Minibinder variants against a Leptotrichia DUF2262 protein

The starting design is a helical minibinder of 64 residues that lays its second and third helices across the strands and neighbouring loops of a DUF2262 domain-containing protein from Leptotrichia. Its arginines and lysines meet a largely acidic surface. All structures and binding outcomes here are computed predictions, not measurements.

Target sequence: MENYVDWKSTEIFEDGEFKEIIWRNHKVKVFVFWDNESKFTKKIIISKANNLLENEIDYYLEKTKDTIIECLMNNSEPSEDMPKIILKHIEFYGIENVKKKLLKIIGKNDTEKILQKKIVTKKMLKKLLESEKIDIDVEYEEIIVNMYEGKFFIHELFTVVWDSLNKKIKEINIC

Starting design: MTESQKEGMKLVKEGERLVEEAKKAENPRPIIEELKKTIREARKYAQNDGTLKKLVRKLIRHIN

Here is the predicted structure of the unmutated complex.
Amino acid sequence: MENYVDWKSTEIFEDGEFKEIIWRNHKVKVFVFWDNESKFTKKIIISKANNLLENEIDYYLEKTKDTIIECLMNNSEPSEDMPKIILKHIEFYGIENVKKKLLKIIGKNDTEKILQKKIVTKKMLKKLLESEKIDIDVEYEEIIVNMYEGKFFIHELFTVVWDSLNKKIKEINIC
Amino acid sequence: MTESQKEGMKLVKEGERLVEEAKKAENPRPIIEELKKTIREARKYAQNDGTLKKLVRKLIRHIN
Repeated sequence: MENYVDWKSTEIFEDGEFKEIIWRNHKVKVFVFWDNESKFTKKIIISKANNLLENEIDYYLEKTKDTIIECLMNNSEPSEDMPKIILKHIEFYGIENVKKKLLKIIGKNDTEKILQKKIVTKKMLKKLLESEKIDIDVEYEEIIVNMYEGKFFIHELFTVVWDSLNKKIKEINIC
Repeated sequence: MTESQKEGMKLVKEGERLVEEAKKAENPRPIIEELKKTIREARKYAQNDGTLKKLVRKLIRHIN
């Protein structure tokens, strides 16, 4: 078992238990929550977390990123999409600072496409998301993936809730 | 309760207040933007606190 993680619960205490790894340039923290759970339930949640790390992390994280990218490309009101996020960044940081950040991450041509032509591509969004930190919360019936505090998306929090039994996304939120 | 938990709970309560204000408002968009800021702050206190994480997640669901 190459990626086995021995988890210790601290949910009845104020300190959480987590395992920190690197996945494709992302810092990833995997949290196990079993507040007020039986010993039997705790074993199930720990087994899910170990199975996630050993066998399923690529699937959950790749699909989560793809879903966030599709949301950013095609979302409607009142949700966030990439044009709205760009406008908010310009209002907060100013156009020159937003341009400098984009130039560093996606390069000159793609920066001009986003800012001048309003063209957003999946390739651009993959690059913009590459530095996001990731939290994975393992619960009895759900796995919750959060992406946050990257080099471009400093303020935005992306949350994806999975039905872990059916391996199906239930919900996506952009804050 | 620790000082970190107290601050996180204050932010969760402010978020809950903003949710109620957004429901009553003719134009909830500025309130939703403030709720998003409050959520991002509360999350900083919730990173190692399962109870706060669950409460913050509940607030996040009101965004959509």

The first variant carries Arg29→Asn in the binder's second helix, where the arginine forms a salt bridge with target Glu77 and lies near target Lys84. Predicted binding weakens. The variant has no reliable pose, so a cost from losing the salt bridge is only an inference.

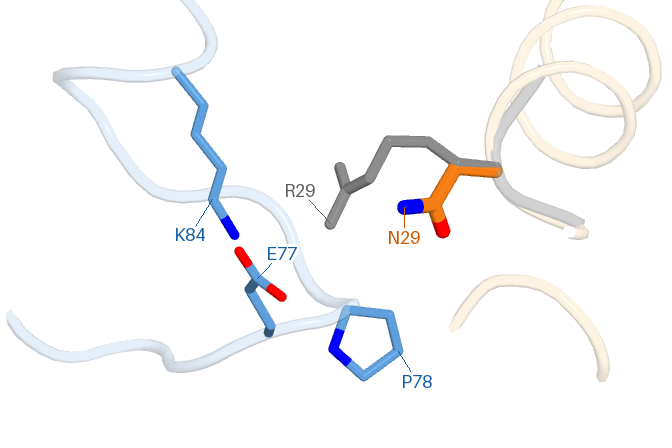
Arg29→Asn overlaid on the starting pose, with the old side chain gray, the new one orange, and target Glu77, Pro78 and Lys84 blue. Dashes in these pictures mark polar contacts in a single prediction; the text follows the consensus of the predictions, so the two can differ.

Arg61→Met, in the third helix, replaces an arginine that pairs with target Glu142 and Glu171. The modelled interaction suffers badly. No dependable placement emerges, plausibly because neutral methionine cannot reproduce arginine's bonds to these carboxylates.

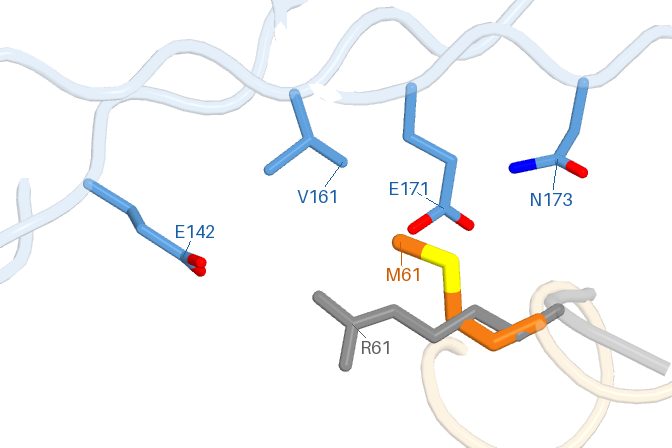
Arg61→Met overlaid on the starting pose beside target Glu142, Val161, Glu171 and Asn173.

Gln5→Lys and Arg61→Tyr change a first-helix residue with no lasting target contact and the same glutamate-bound arginine. Compared with the best design so far, this binder shows a large loss of predicted affinity. Its pose is uncertain. Position 61 is the likelier cause, though neither edit is tested alone.

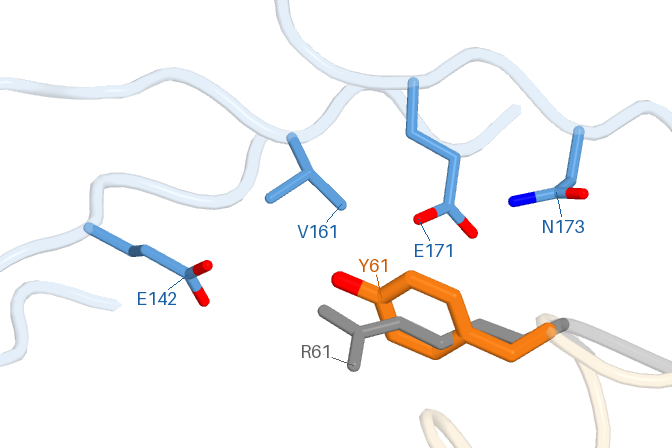
Arg61→Tyr overlaid on the starting pose beside target Glu142, Val161, Glu171 and Asn173.

Arg57→Glu reverses the charge of a third-helix residue that bridges to target Glu139 and Glu142 and rests on Ile144. The variant is predicted to fall far short of the best design so far. It finds no clear pose, probably because the surrounding acids repel another carboxylate.

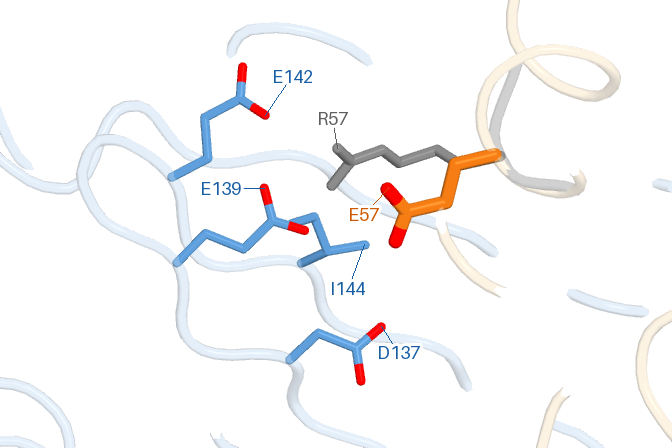
Arg57→Glu overlaid on the starting pose beside target Asp137, Glu139, Glu142 and Ile144.

Gln5→Glu and Arg29→Glu put acids at a position off the interface and at the one paired with target Glu77. Computed engagement of the target is greatly reduced. The new contacts are unresolved. Repulsion from Glu77 is plausible, but the edits' effects cannot be separated.

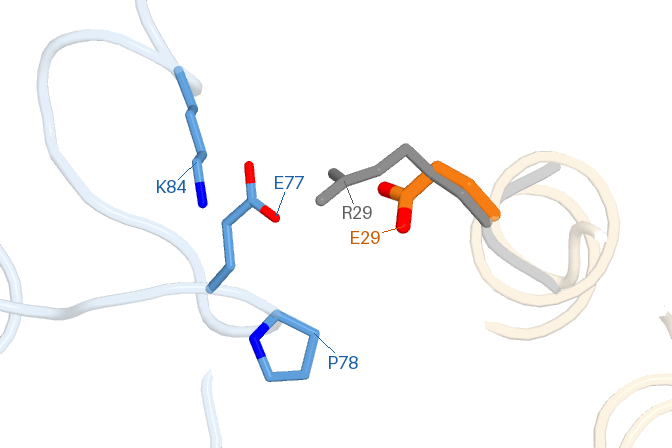
Arg29→Glu overlaid on the starting pose beside target Glu77, Pro78 and Lys84.

Lys53→Gln alters a third-helix lysine that lies against target Phe31 and Phe33 and pairs with Asp135 and Asp137. This is a major downgrade to predicted binding, with no trustworthy pose. Lysine probably suits the site by offering a hydrocarbon stem to the rings and a charged tip to the acids.

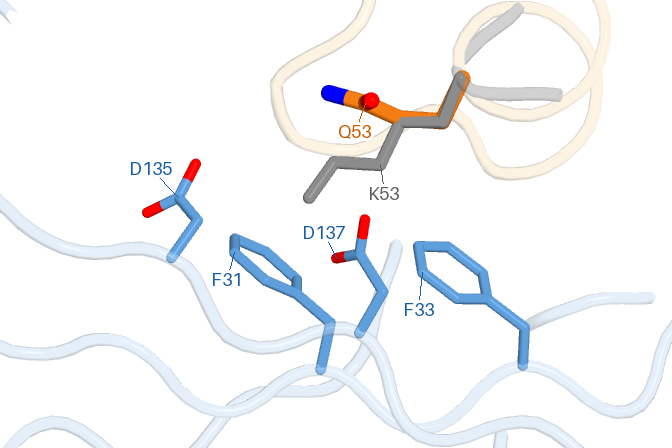
Lys53→Gln overlaid on the starting pose beside target Phe31, Phe33, Asp135 and Asp137.

Arg61→Lys puts a different base opposite target Glu142 and Glu171. Predicted binding strength shrinks sharply, and the binder cannot be placed reliably. Charge alone seems insufficient: the site may need arginine's reach and its broad, hydrogen-bonding guanidinium group.

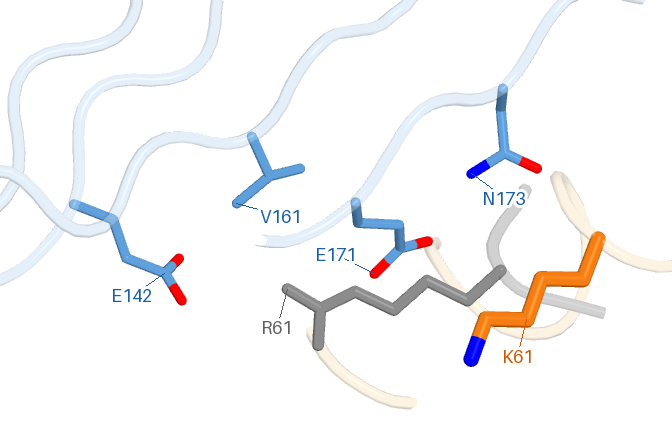
Arg61→Lys with target Glu142, Val161, Glu171 and Asn173.

Thr2→Arg changes a loop residue without a regular target partner, while Ile39→Trp changes a second-helix residue resting on target Cys175. The computed interaction suffers greatly, leaving no settled pose. Tryptophan may be too bulky here, although the accompanying edit could contribute.

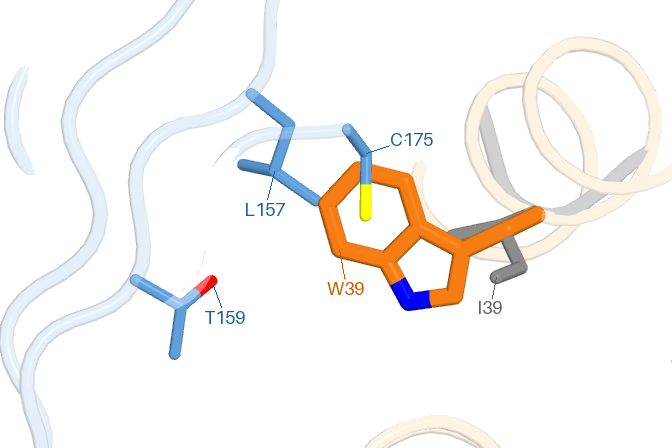
Ile39→Trp overlaid on the starting pose beside target Leu157, Thr159 and Cys175.

Arg40→Lys replaces a second-helix arginine that leans on target His155 and hydrogen-bonds to its backbone. Against the best design so far, predicted affinity drops steeply. The pose is undetermined, but the shorter lysine may be unable to hold that target loop as arginine does.

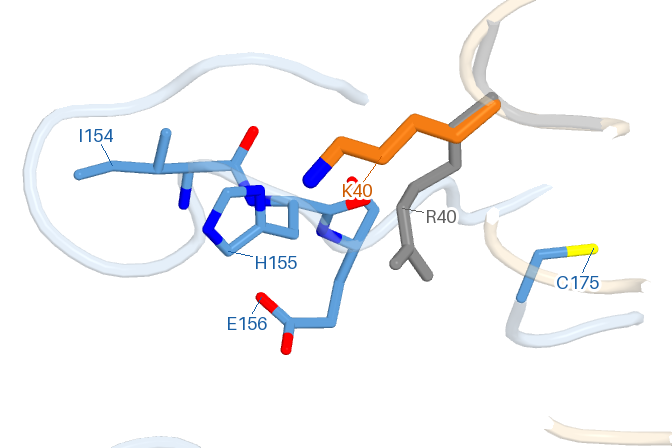
Arg40→Lys overlaid on the starting pose beside target Ile154, His155, Glu156 and Cys175.

The next variant combines Gln5→Glu, off the interface, with Arg40→Lys, at the contact with target His155. It is predicted to do far worse than the best design so far and again lacks a clear pose. Arg40→Lys alone suffices for such a loss, and Gln5→Glu does not rescue it.

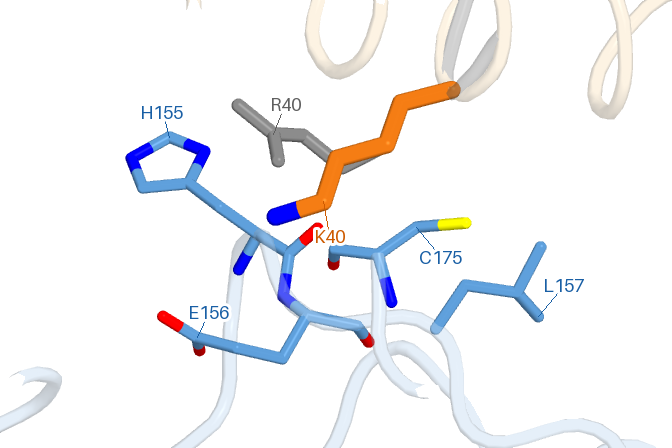
Arg40→Lys overlaid on the starting pose beside target His155, Glu156, Leu157 and Cys175.

Ile39→Val shortens the side chain on target Cys175, and Lys53→Leu replaces the lysine among target Phe31, Phe33, Asp135 and Asp137. Modelled engagement is reduced, with no firm placement. Leucine might suit the rings but cannot pair with the acids, and each edit's share is unknown.

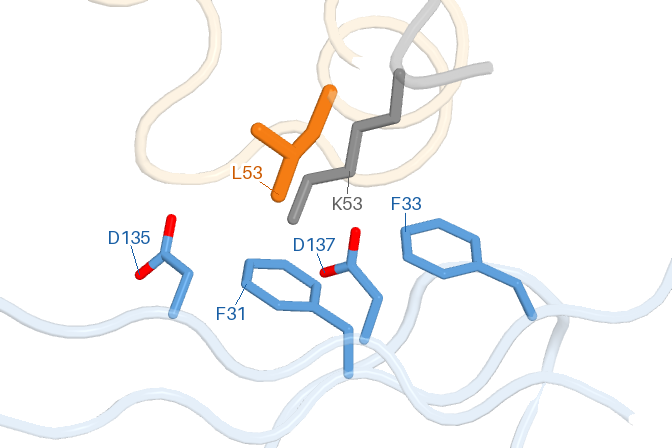
Lys53→Leu with target Phe31, Phe33, Asp135 and Asp137.

Arg43→Trp and Gln47→His both lie in the second helix. The arginine pairs with target Asp135 and touches Tyr148 and Leu157, while the glutamine hydrogen-bonds to Tyr148. Together they are a large upgrade to predicted binding, and both are carried forward. Trp43 rests on target Asn146, and His47 only grazes target Phe31 and Asp135. Binder Lys36 is no longer near the like charge of target Lys88, and binder Lys53 leaves target Phe31. A broad ring may cover the strands well, but neither edit can be credited alone.

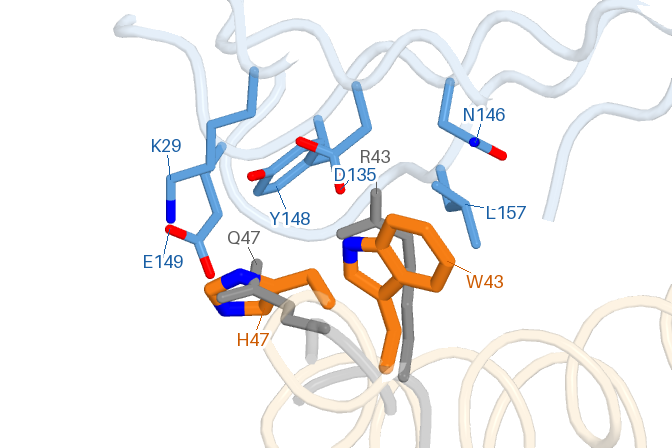
Arg43→Trp and Gln47→His with target Lys29, Asp135, Asn146, Tyr148, Glu149 and Leu157.

Arg29→His and Lys54→Arg change second- and third-helix residues that have no stable target contact in this new background. Predicted binding strength falls sharply. His29 stays unengaged and Arg54 pairs with target Asp15, while the binder shifts and its Ile63 leaves target Cys175. The shift may cost more than the salt bridge returns, though which edit drives it is unclear.

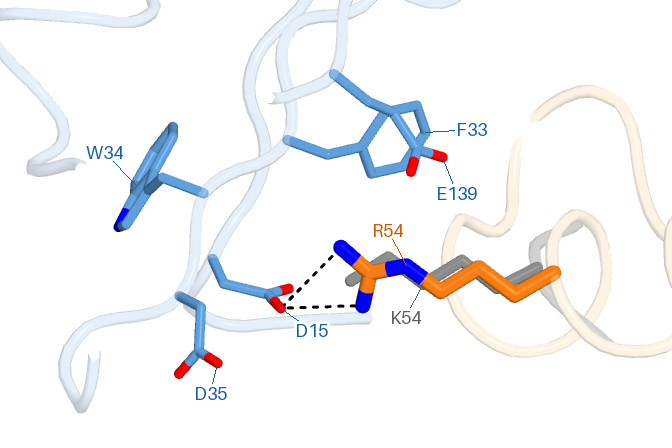
Lys54→Arg with target Asp15, Phe33, Trp34, Asp35 and Glu139.

Arg57→Gln replaces an arginine that now only rests on target Ile144. The modelled interaction benefits, and the edit is kept. Gln57 hydrogen-bonds to target Asp137 and Asn146. The pose moves, so that binder His47 bonds to target Tyr148 and binder Arg61 meets target Val161, while also nearing the positive Lys170. A shorter, neutral amide seems to fit these polar partners without the repulsion expected of glutamate.

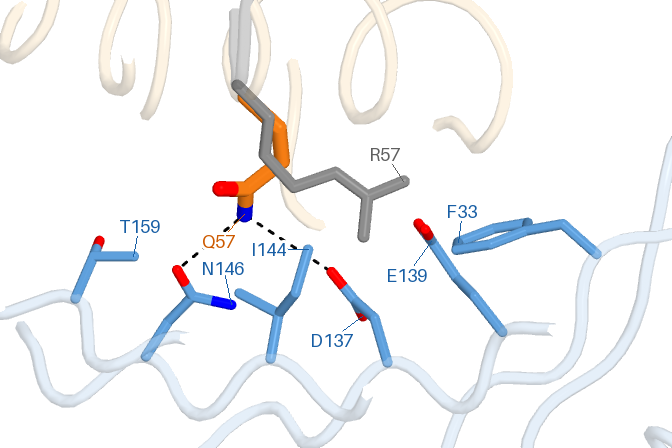
Arg57→Gln with target Phe33, Asp137, Glu139, Ile144, Asn146 and Thr159.

Arg40→Lys is next made in this design, where the arginine lies against target His155 and Cys175. Relative to the best design so far, the binder loses predicted affinity. Lys40 touches only Cys175, and binder His47 loses its bond to target Tyr148. This again suggests that arginine is better at reaching His155.

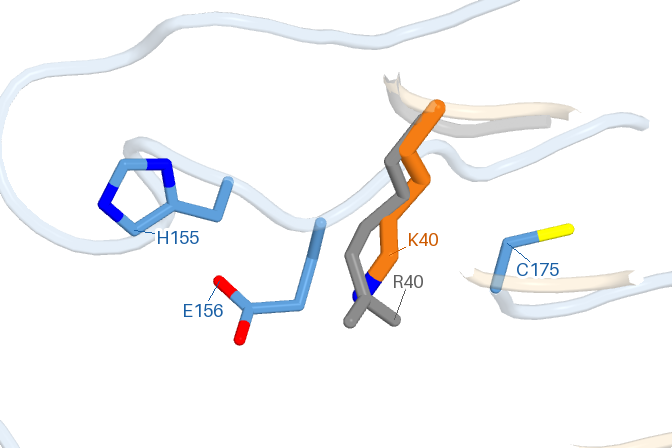
Arg40→Lys with target His155, Glu156 and Cys175.

Ile60→Phe changes a third-helix residue sitting on target Thr159 and Asn173, and Asn64→His changes the terminal residue, which hydrogen-bonds to target Asn173 and the Ile172 backbone. In prediction, the variant trails the best design so far by a wide margin. Phe60 contacts target Leu157, Thr159 and Cys175, while His64 keeps only the Asn173 bond. The ring's bulk or the lost backbone bond could be responsible.

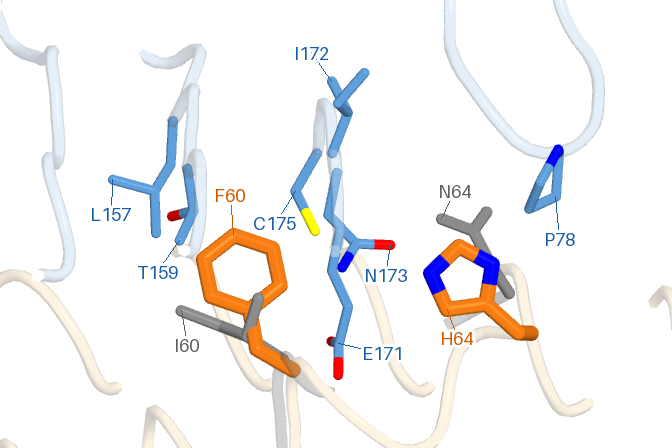
Ile60→Phe and Asn64→His with target Leu157, Thr159, Ile172, Asn173 and Cys175.

Lys36→Tyr and Ile63→Trp replace second- and third-helix residues that both touch target Cys175. The lysine also pairs with target Glu80 and bonds to the Pro78 backbone. Computed engagement is reduced. Tyr36 retains only Cys175, and Trp63 makes no lasting contact. Binder Ile60 gains Cys175, but binder Gln57 and Asn64 lose their bonds to target Asp137 and Asn173, respectively. The lost polar contacts may explain the pair's result.

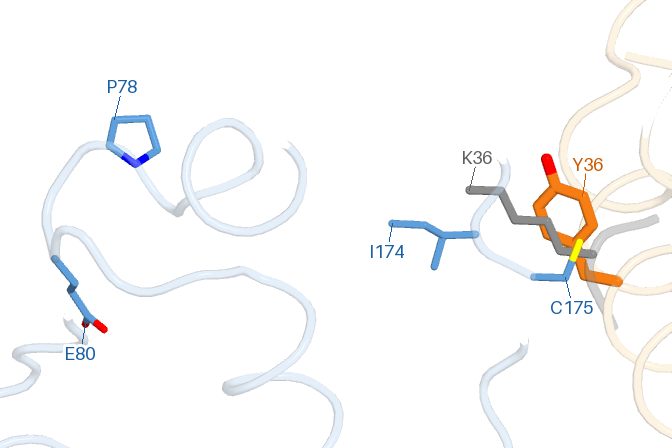
Lys36→Tyr with target Pro78, Glu80, Ile174 and Cys175.

Ile63→Val trims the third-helix side chain resting on target Cys175. It is an upgrade to predicted binding and is kept. Val63 touches both Asn173 and Cys175 of the target, although binder His47 loses its hydrogen bond to target Tyr148. The smaller branch may sit more snugly against the target's last strand.

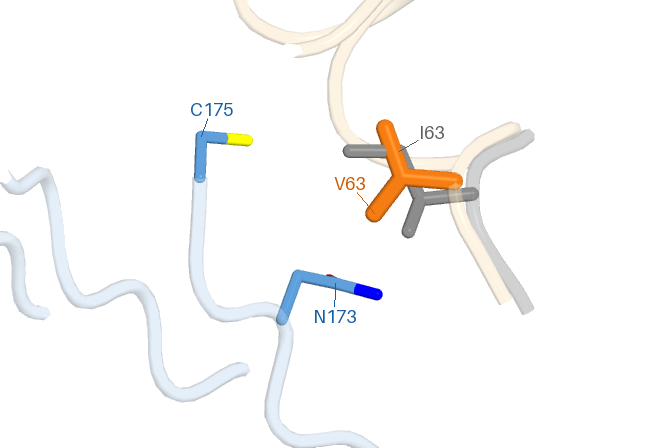
Ile63→Val with target Asn173 and Cys175.

The best design overall carries Arg43→Trp, Gln47→His, Arg57→Gln and Ile63→Val. Its predicted binding ranks far above that of the start, and its interface is modelled with confidence.

Final design: MTESQKEGMKLVKEGERLVEEAKKAENPRPIIEELKKTIREAWKYAHNDGTLKKLVQKLIRHVN

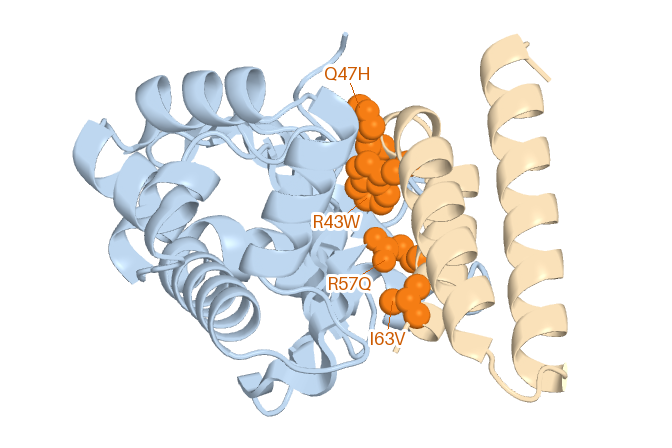
The final complex, with the target pale blue, the binder pale orange and the side chains that differ from the start as orange spheres.

The predictions favor a binder that meets this target's acids with particular bases: Lys53 at target Asp135 and Asp137, beside Phe31 and Phe33, and Arg61 at target Glu142 and Glu171. They also favor Arg40 against target His155 and, less certainly, Lys36 at target Glu80. Binder Trp43 and His47 are favored as a pair, covering target Asn146, Tyr148 and Leu157 in the final model, with a neutral amide at position 57 bonding to target Asp137 and Asn146. Along the target's last strand, the preference is for compact branched side chains at binder positions 39, 60 and 63 and a backbone-bonding Asn64, though only Val63 is supported by a single edit.

The predictions argue against acids at binder position 57 and probably 29, lysine in place of arginine at 40 or 61, and uncharged residues at 53 or 61. Aromatic rings at 36, 39, 60, 63 and 64 also look unfavorable, although each appears only alongside another edit.